Engineer: A tyrosine on one of the target's helices sits in the middle of this site. The target is the ribonuclease P protein component from an unclassified Acidobacteriota, and the binder is a 65-residue minibinder.

Target: MPLRGKTTLSVTGKTLGFPKAVRLLRTAEFKKVYAEGRRYSLDSLIAFARNNRLIHSRIGFTLPRALGKAVERNRMRRRLREAIRQHLKDLGPGWDVVFHPRRATLTADFGRLEEIVQKFFLSLARQLPPSGTNEPTKSQR

Starting design: SMRRLYEETRKAYKGMPSKENVKLFILYLEDFIEELEEEGGEENKKETKLLKAFLFMLKLVLAEQ

The predicted pose of the binder on its target:
Amino acid sequence: MPLRGKTTLSVTGKTLGFPKAVRLLRTAEFKKVYAEGRRYSLDSLIAFARNNRLIHSRIGFTLPRALGKAVERNRMRRRLREAIRQHLKDLGPGWDVVFHPRRATLTADFGRLEEIVQKFFLSLARQLPPSGTNEPTKSQR
Amino acid sequence: SMRRLYEETRKAYKGMPSKENVKLFILYLEDFIEELEEEGGEENKKETKLLKAFLFMLKLVLAEQ
């Protein structure tokens, strides 16, 4: 069963189904990402990220019809999901992230895409202390 | 009601730091609606109807600016 492009995938790598009430709350939470999150320009794609104060991270993609045909969009969704899975440990918990690929992203080399995702996740992780520390990291540059 | 929807839409718009962020959120909503339509089902039909109304109103509010 193919995964739909839902924004509810957890960083823990599991696809979770939604009760109808949670679906509306999830949309409201992603509205917060666009309203309160920081925008990042990552070479060929845009990302928004917001600290969610949860014990996990949530990753979403926005792959509108104007981006390309359904086959192309599903291929990009799979490639982004794989790059994210490979580097989930680098992000850690506490983030809501939404990726906005552009048309150029559809044909991007996977190695380049993977590198972009990894660097971005590492940059976000530096903004939060690791789980279990008593103090936040103060001197990161 | 249309009044409640309008008020909710204005809140969503005012909470965004720029028109660019509103446009990107609109793309998210369109993609989510497409997903719900492909899944189908009575509950998804109800949710899609509400989201489409919100999306239509949000586009109108954006155009007024």

Analyst: That tyrosine is Y34, and the binder meets it with helix 2 and the preceding loop. All the structures and binding changes here are computed predictions, not observations.

Engineer: What is the expected affinity change for the Y28V+N44S variant?

Analyst: None to speak of, so the starting design stays. On helix 2, valine keeps Y28's contacts with target F30, Y34 and T62 and adds V11. On helix 3, serine loses N44's hydrogen bond to target R23. The binder shifts, and its E34 loses a salt bridge to target R73.

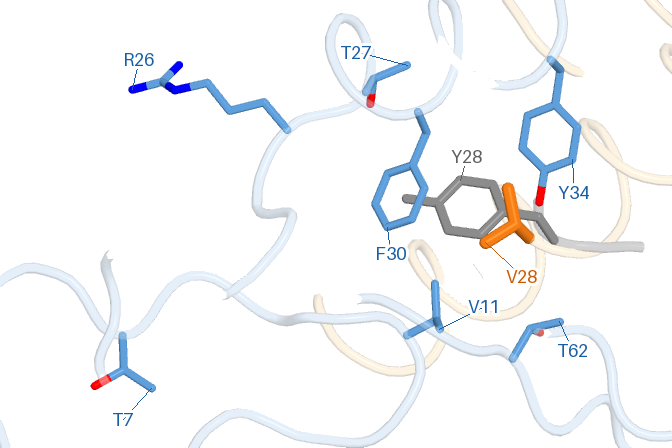
Y28V, with the old side chain gray, the new one orange, and target residues including F30, Y34 and T62 blue. In every panel, a dashed line is a polar contact in that particular model; the text counts only contacts that most of the models share.

Engineer: Should D31L be avoided?

Analyst: Yes, predicted binding drops sharply. D31, on helix 2, rests against target L63 and hydrogen-bonds to its backbone. Leucine's side chain cannot make that bond, which may be why no reliable pose emerges.

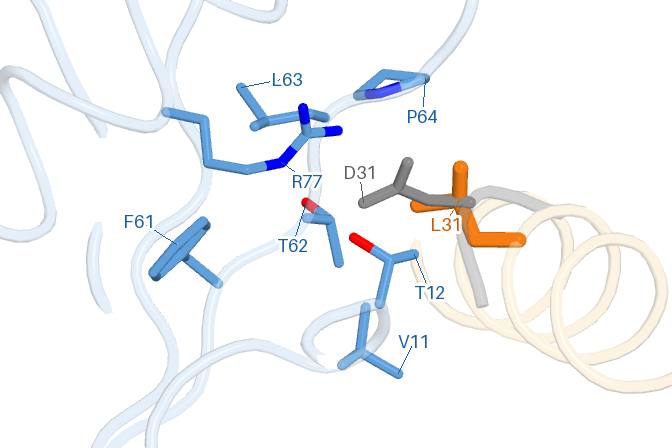
D31L beside target T62, L63 and P64.

Engineer: Before I put M16F on the order sheet, does it hurt binding?

Analyst: No, it is predicted to help, and it carries forward. This loop residue keeps its contacts with target Y34 and A35 and adds K31, plausibly because a flat ring covers more of that helix. Elsewhere, binder E20 pairs with target R39, binder L27 reaches H100, and binder Y28 hydrogen-bonds to T27.

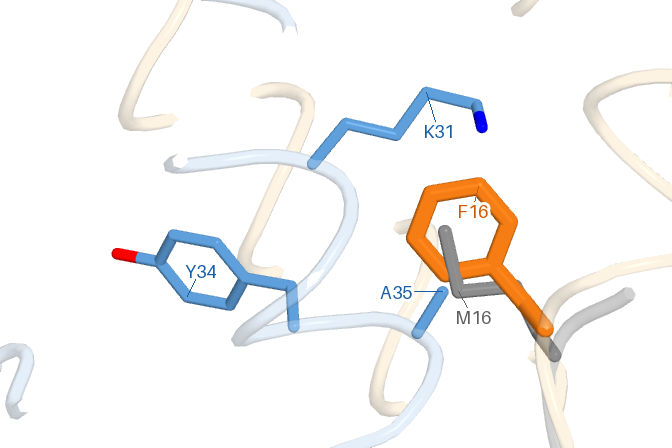
M16F beside target K31, Y34 and A35.

Engineer: How is affinity expected to change with L24I?

Analyst: It falls steeply. L24, on helix 2, lies against target Y34, F48 and H100, and with isoleucine the binder cannot be placed with confidence. Branching next to the backbone may fit poorly against those rings.

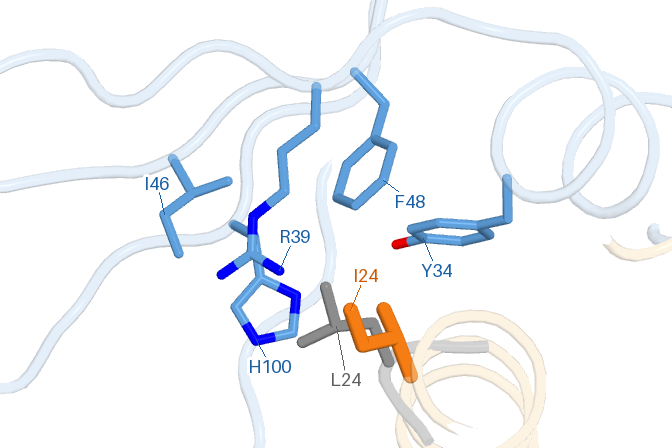
L24I beside target Y34, F48 and H100.

Engineer: Should I avoid L24G?

Analyst: No, it boosts predicted binding and joins M16F in the best design so far. Glycine only grazes the three rings. The binder shifts and its N21 gains a hydrogen bond to the backbone of target G37, although F16 leaves target K31 and E20 loses its bridge to R39. Removing the side chain may let the helix settle more favorably.

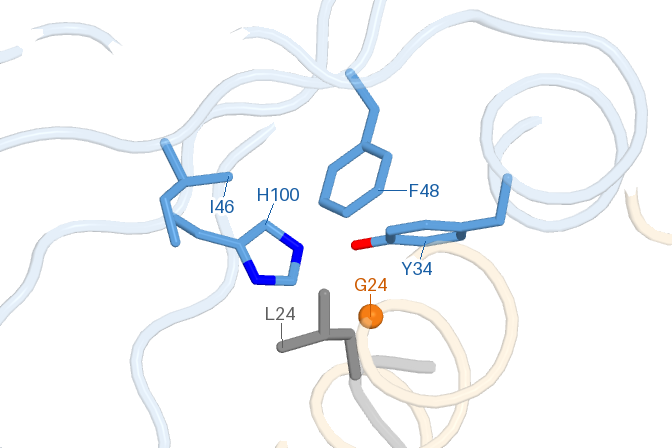
L24G beside target Y34, I46, F48 and H100.

Engineer: Before I order G24M+F32D, does it hurt binding?

Analyst: Yes, modelled binding suffers. Methionine contacts the three rings and target I46, while D32 bridges to target R23 where F32 made little contact. The pose shifts, and binder N21 loses target G37 and F48. Renewed bulk at 24 could be responsible, but the two mutations aren't separated.

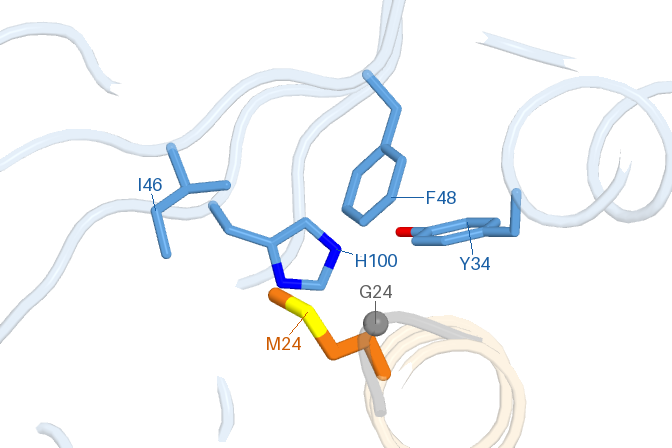
G24M beside target Y34, I46, F48 and H100.

Engineer: What affinity change is expected for G24T+F25V?

Analyst: A large decrease, with no dependable pose. Threonine branches next to the backbone, as isoleucine does, and valine removes the ring that F25 lays against target K31 and Y34. Either could be the cause, and neither residue favors a helix.

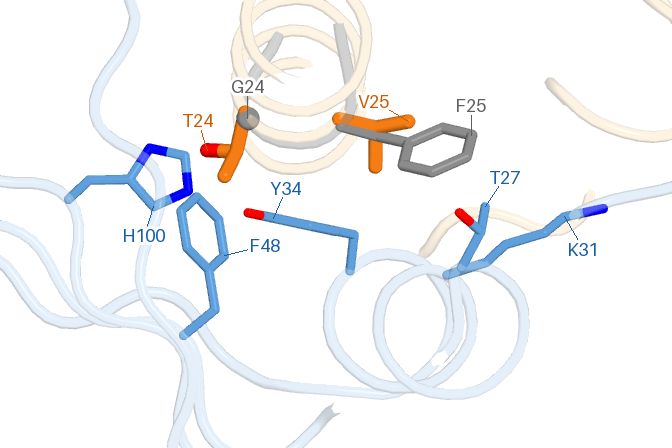
G24T+F25V laid onto the earlier pose, near target K31, Y34, F48 and H100.

Engineer: Should Y28L be avoided?

Analyst: Yes, computed binding drops. Leucine touches target F30, Y34 and T62 in a shifted pose but loses the hydrogen bond to T27. That bond was absent from the starting design, which may explain why valine was tolerated there.

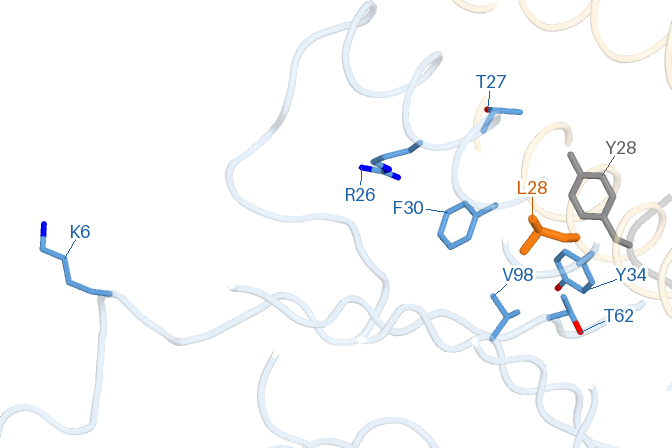
Y28L beside target T27, F30, Y34 and T62.

Engineer: Before F54E goes on the order sheet, does it hurt binding?

Analyst: No, it is predicted to help, so it is kept. F54, on helix 3, has no lasting target contact, whereas glutamate forms a salt bridge with target K31. Binder E35 also pairs with target K6. Acidic side chains seem to suit these lysines.

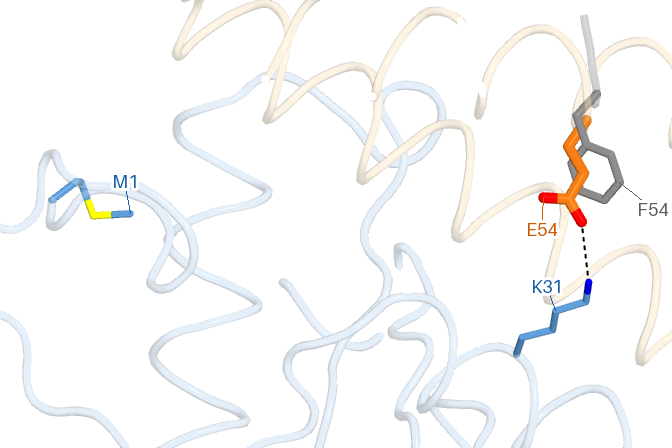
F54E with target M1 and K31.

Engineer: What is the expected affinity change for D31A?

Analyst: A large decrease, and the binder's placement becomes uncertain. By now D31 bridges to target K6 and touches P64, besides bonding to the L63 backbone. Since small alanine and larger leucine both fare badly, the missing carboxylate is a likelier cause than size.

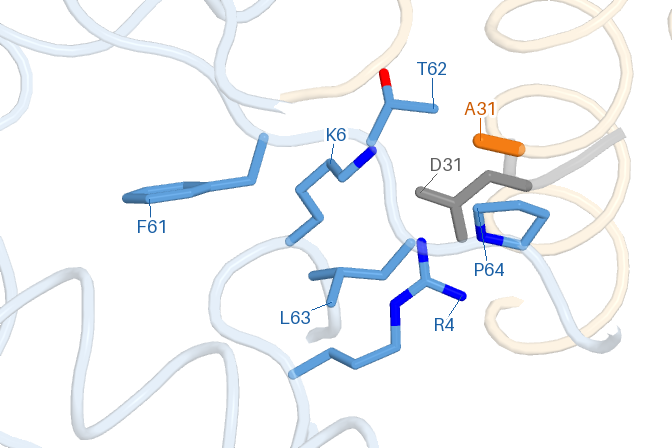
D31A laid onto the earlier pose, near target K6, L63 and P64.

Engineer: Should I avoid F25A+E34A?

Analyst: Yes, predicted binding falls a long way. Of F25's target partners T27, K31 and Y34, alanine keeps only Y34. Further along helix 2, E34's salt bridges to target R65 and R73 disappear. The binder shifts and also loses contacts with target H100 and K6. This variant alone can't divide the blame.

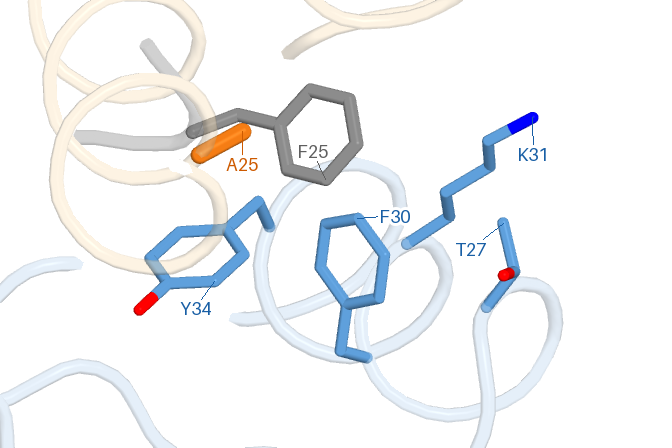
F25A beside target T27, K31 and Y34.

Engineer: Before I order E35H, does it hurt binding?

Analyst: Yes, modelled binding suffers badly, and no convincing pose remains. E35, on helix 2, forms a salt bridge with target K6. Histidine is mostly uncharged and bulkier, so it may suit this basic stretch poorly.

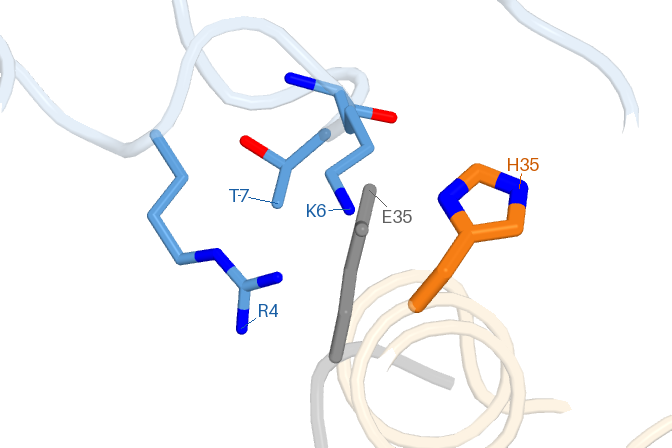
E35H laid onto the earlier pose, near target R4, K6 and T7.

Engineer: How is affinity expected to change with R10K+Y28R?

Analyst: It drops sharply, leaving the pose unresolved. R10, on helix 1, has no persistent target contact, while Y28 sits against target T27, F30 and Y34. Putting a positive charge in that partly aromatic patch is the likelier problem, though it isn't tested alone.

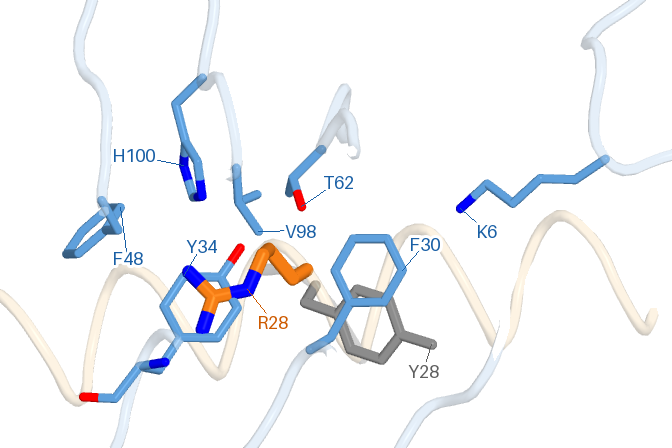
Y28R laid onto the earlier pose, near target F30, Y34 and T62.

Engineer: Should L27D be avoided?

Analyst: Yes, computed binding drops. L27, on helix 2, nestles against target P64 and H100. With aspartate the binder takes a different pose, where the new residue only brushes target R65 and R73. A short, charged side chain probably can't replace that nonpolar packing.

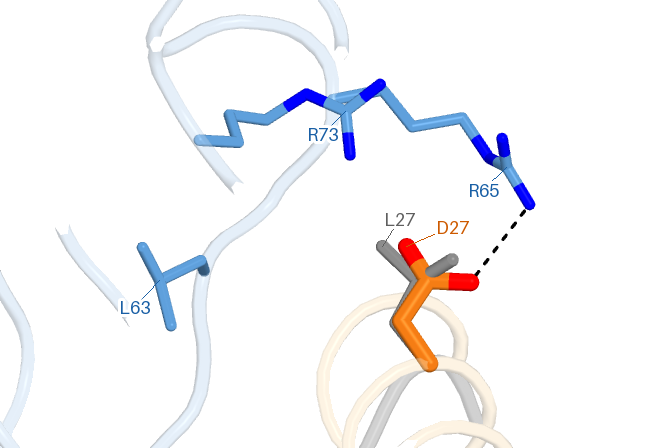
L27D with the old binder laid onto the new pose, near target L63, R65 and R73.

Engineer: Before I put F32R+L58F on the order sheet, does it hurt binding?

Analyst: No, it improves predicted binding and becomes the best design so far. Position 32 skims target T27 both before and after. On helix 3, F58 lies against target K31, where leucine had no regular contact. That packing may help, but neither mutation can be credited alone. Binder D31 and E35 both lose their bridges to target K6, so those bridges don't fully explain the earlier losses at these positions.

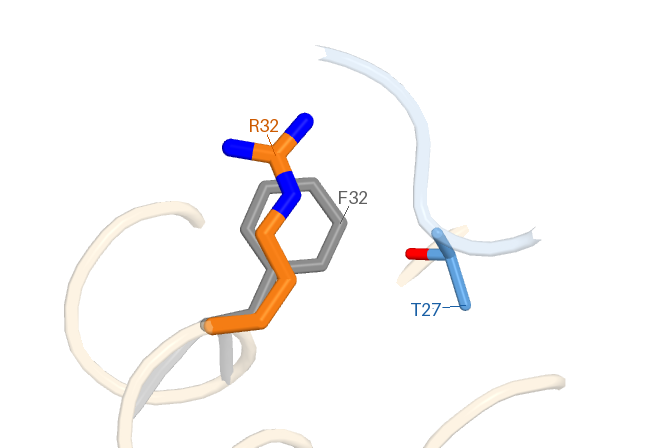
F32R beside target T27.

Engineer: What is the expected affinity change for E34K?

Analyst: None to speak of, so E34 stays. Lysine still leans on target R65 but gives up the salt bridges to R65 and R73, and binder D31 loses contact with target T62. The bridges look dispensable here, which points toward F25A as the costlier half of F25A+E34A without proving it.

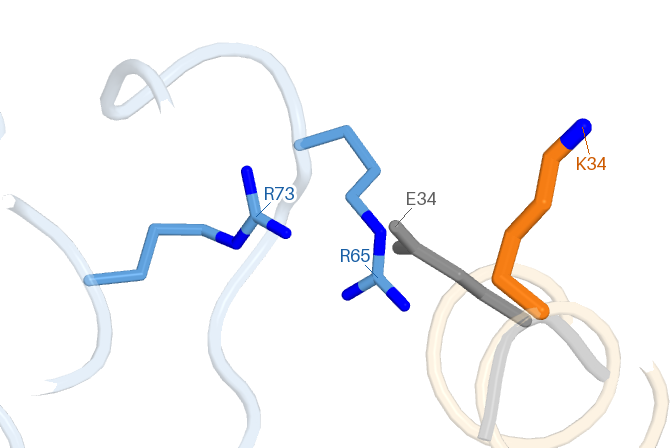
E34K beside target R65 and R73.

Engineer: Which design comes out best overall?

Analyst: The one carrying M16F+L24G+F32R+F54E+L58F. It is predicted to bind far better than the start, with a confidently modelled interface.

Its sequence is: SMRRLYEETRKAYKGFPSKENVKGFILYLEDRIEELEEEGGEENKKETKLLKAELFMFKLVLAEQ

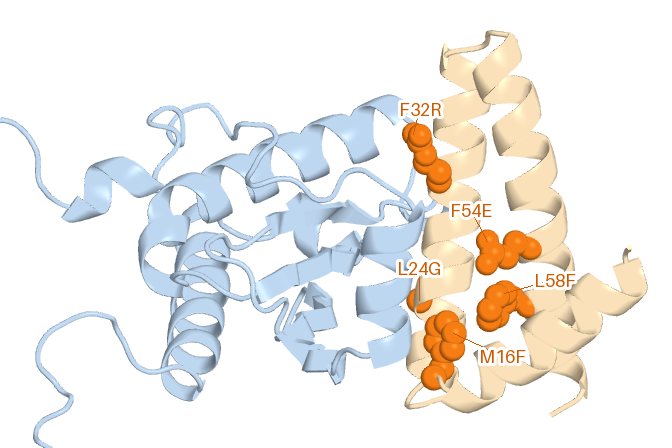
The whole final complex, with the target pale blue, the binder pale orange, and side chains that differ from the start as orange spheres.

Engineer: So what does this target want from a binder?

Analyst: The predictions favor aromatic side chains around target Y34, supplied by binder F16, F25 and Y28, with Y28 also hydrogen-bonding to target T27. They favor glycine at 24, facing target Y34, F48 and H100, and a nonpolar residue at 27 against target P64 and H100. Two polar side chains hold the target's backbone: N21 at Y34 and G37, and D31 at L63. On helix 3, an acid at 54 suits target K31, which F58 also contacts, though F58 is supported only together with R32.

They argue against removing the carboxylate at 31, or placing histidine at 35, aspartate at 27, leucine at 28 or isoleucine at 24. Paired mutations also cast doubt on methionine or threonine at 24, small residues at 25 and arginine at 28. Salt bridges need judging one by one, since adding one at binder position 54 improves predicted binding, while reversing the charge at 34 leaves it about the same.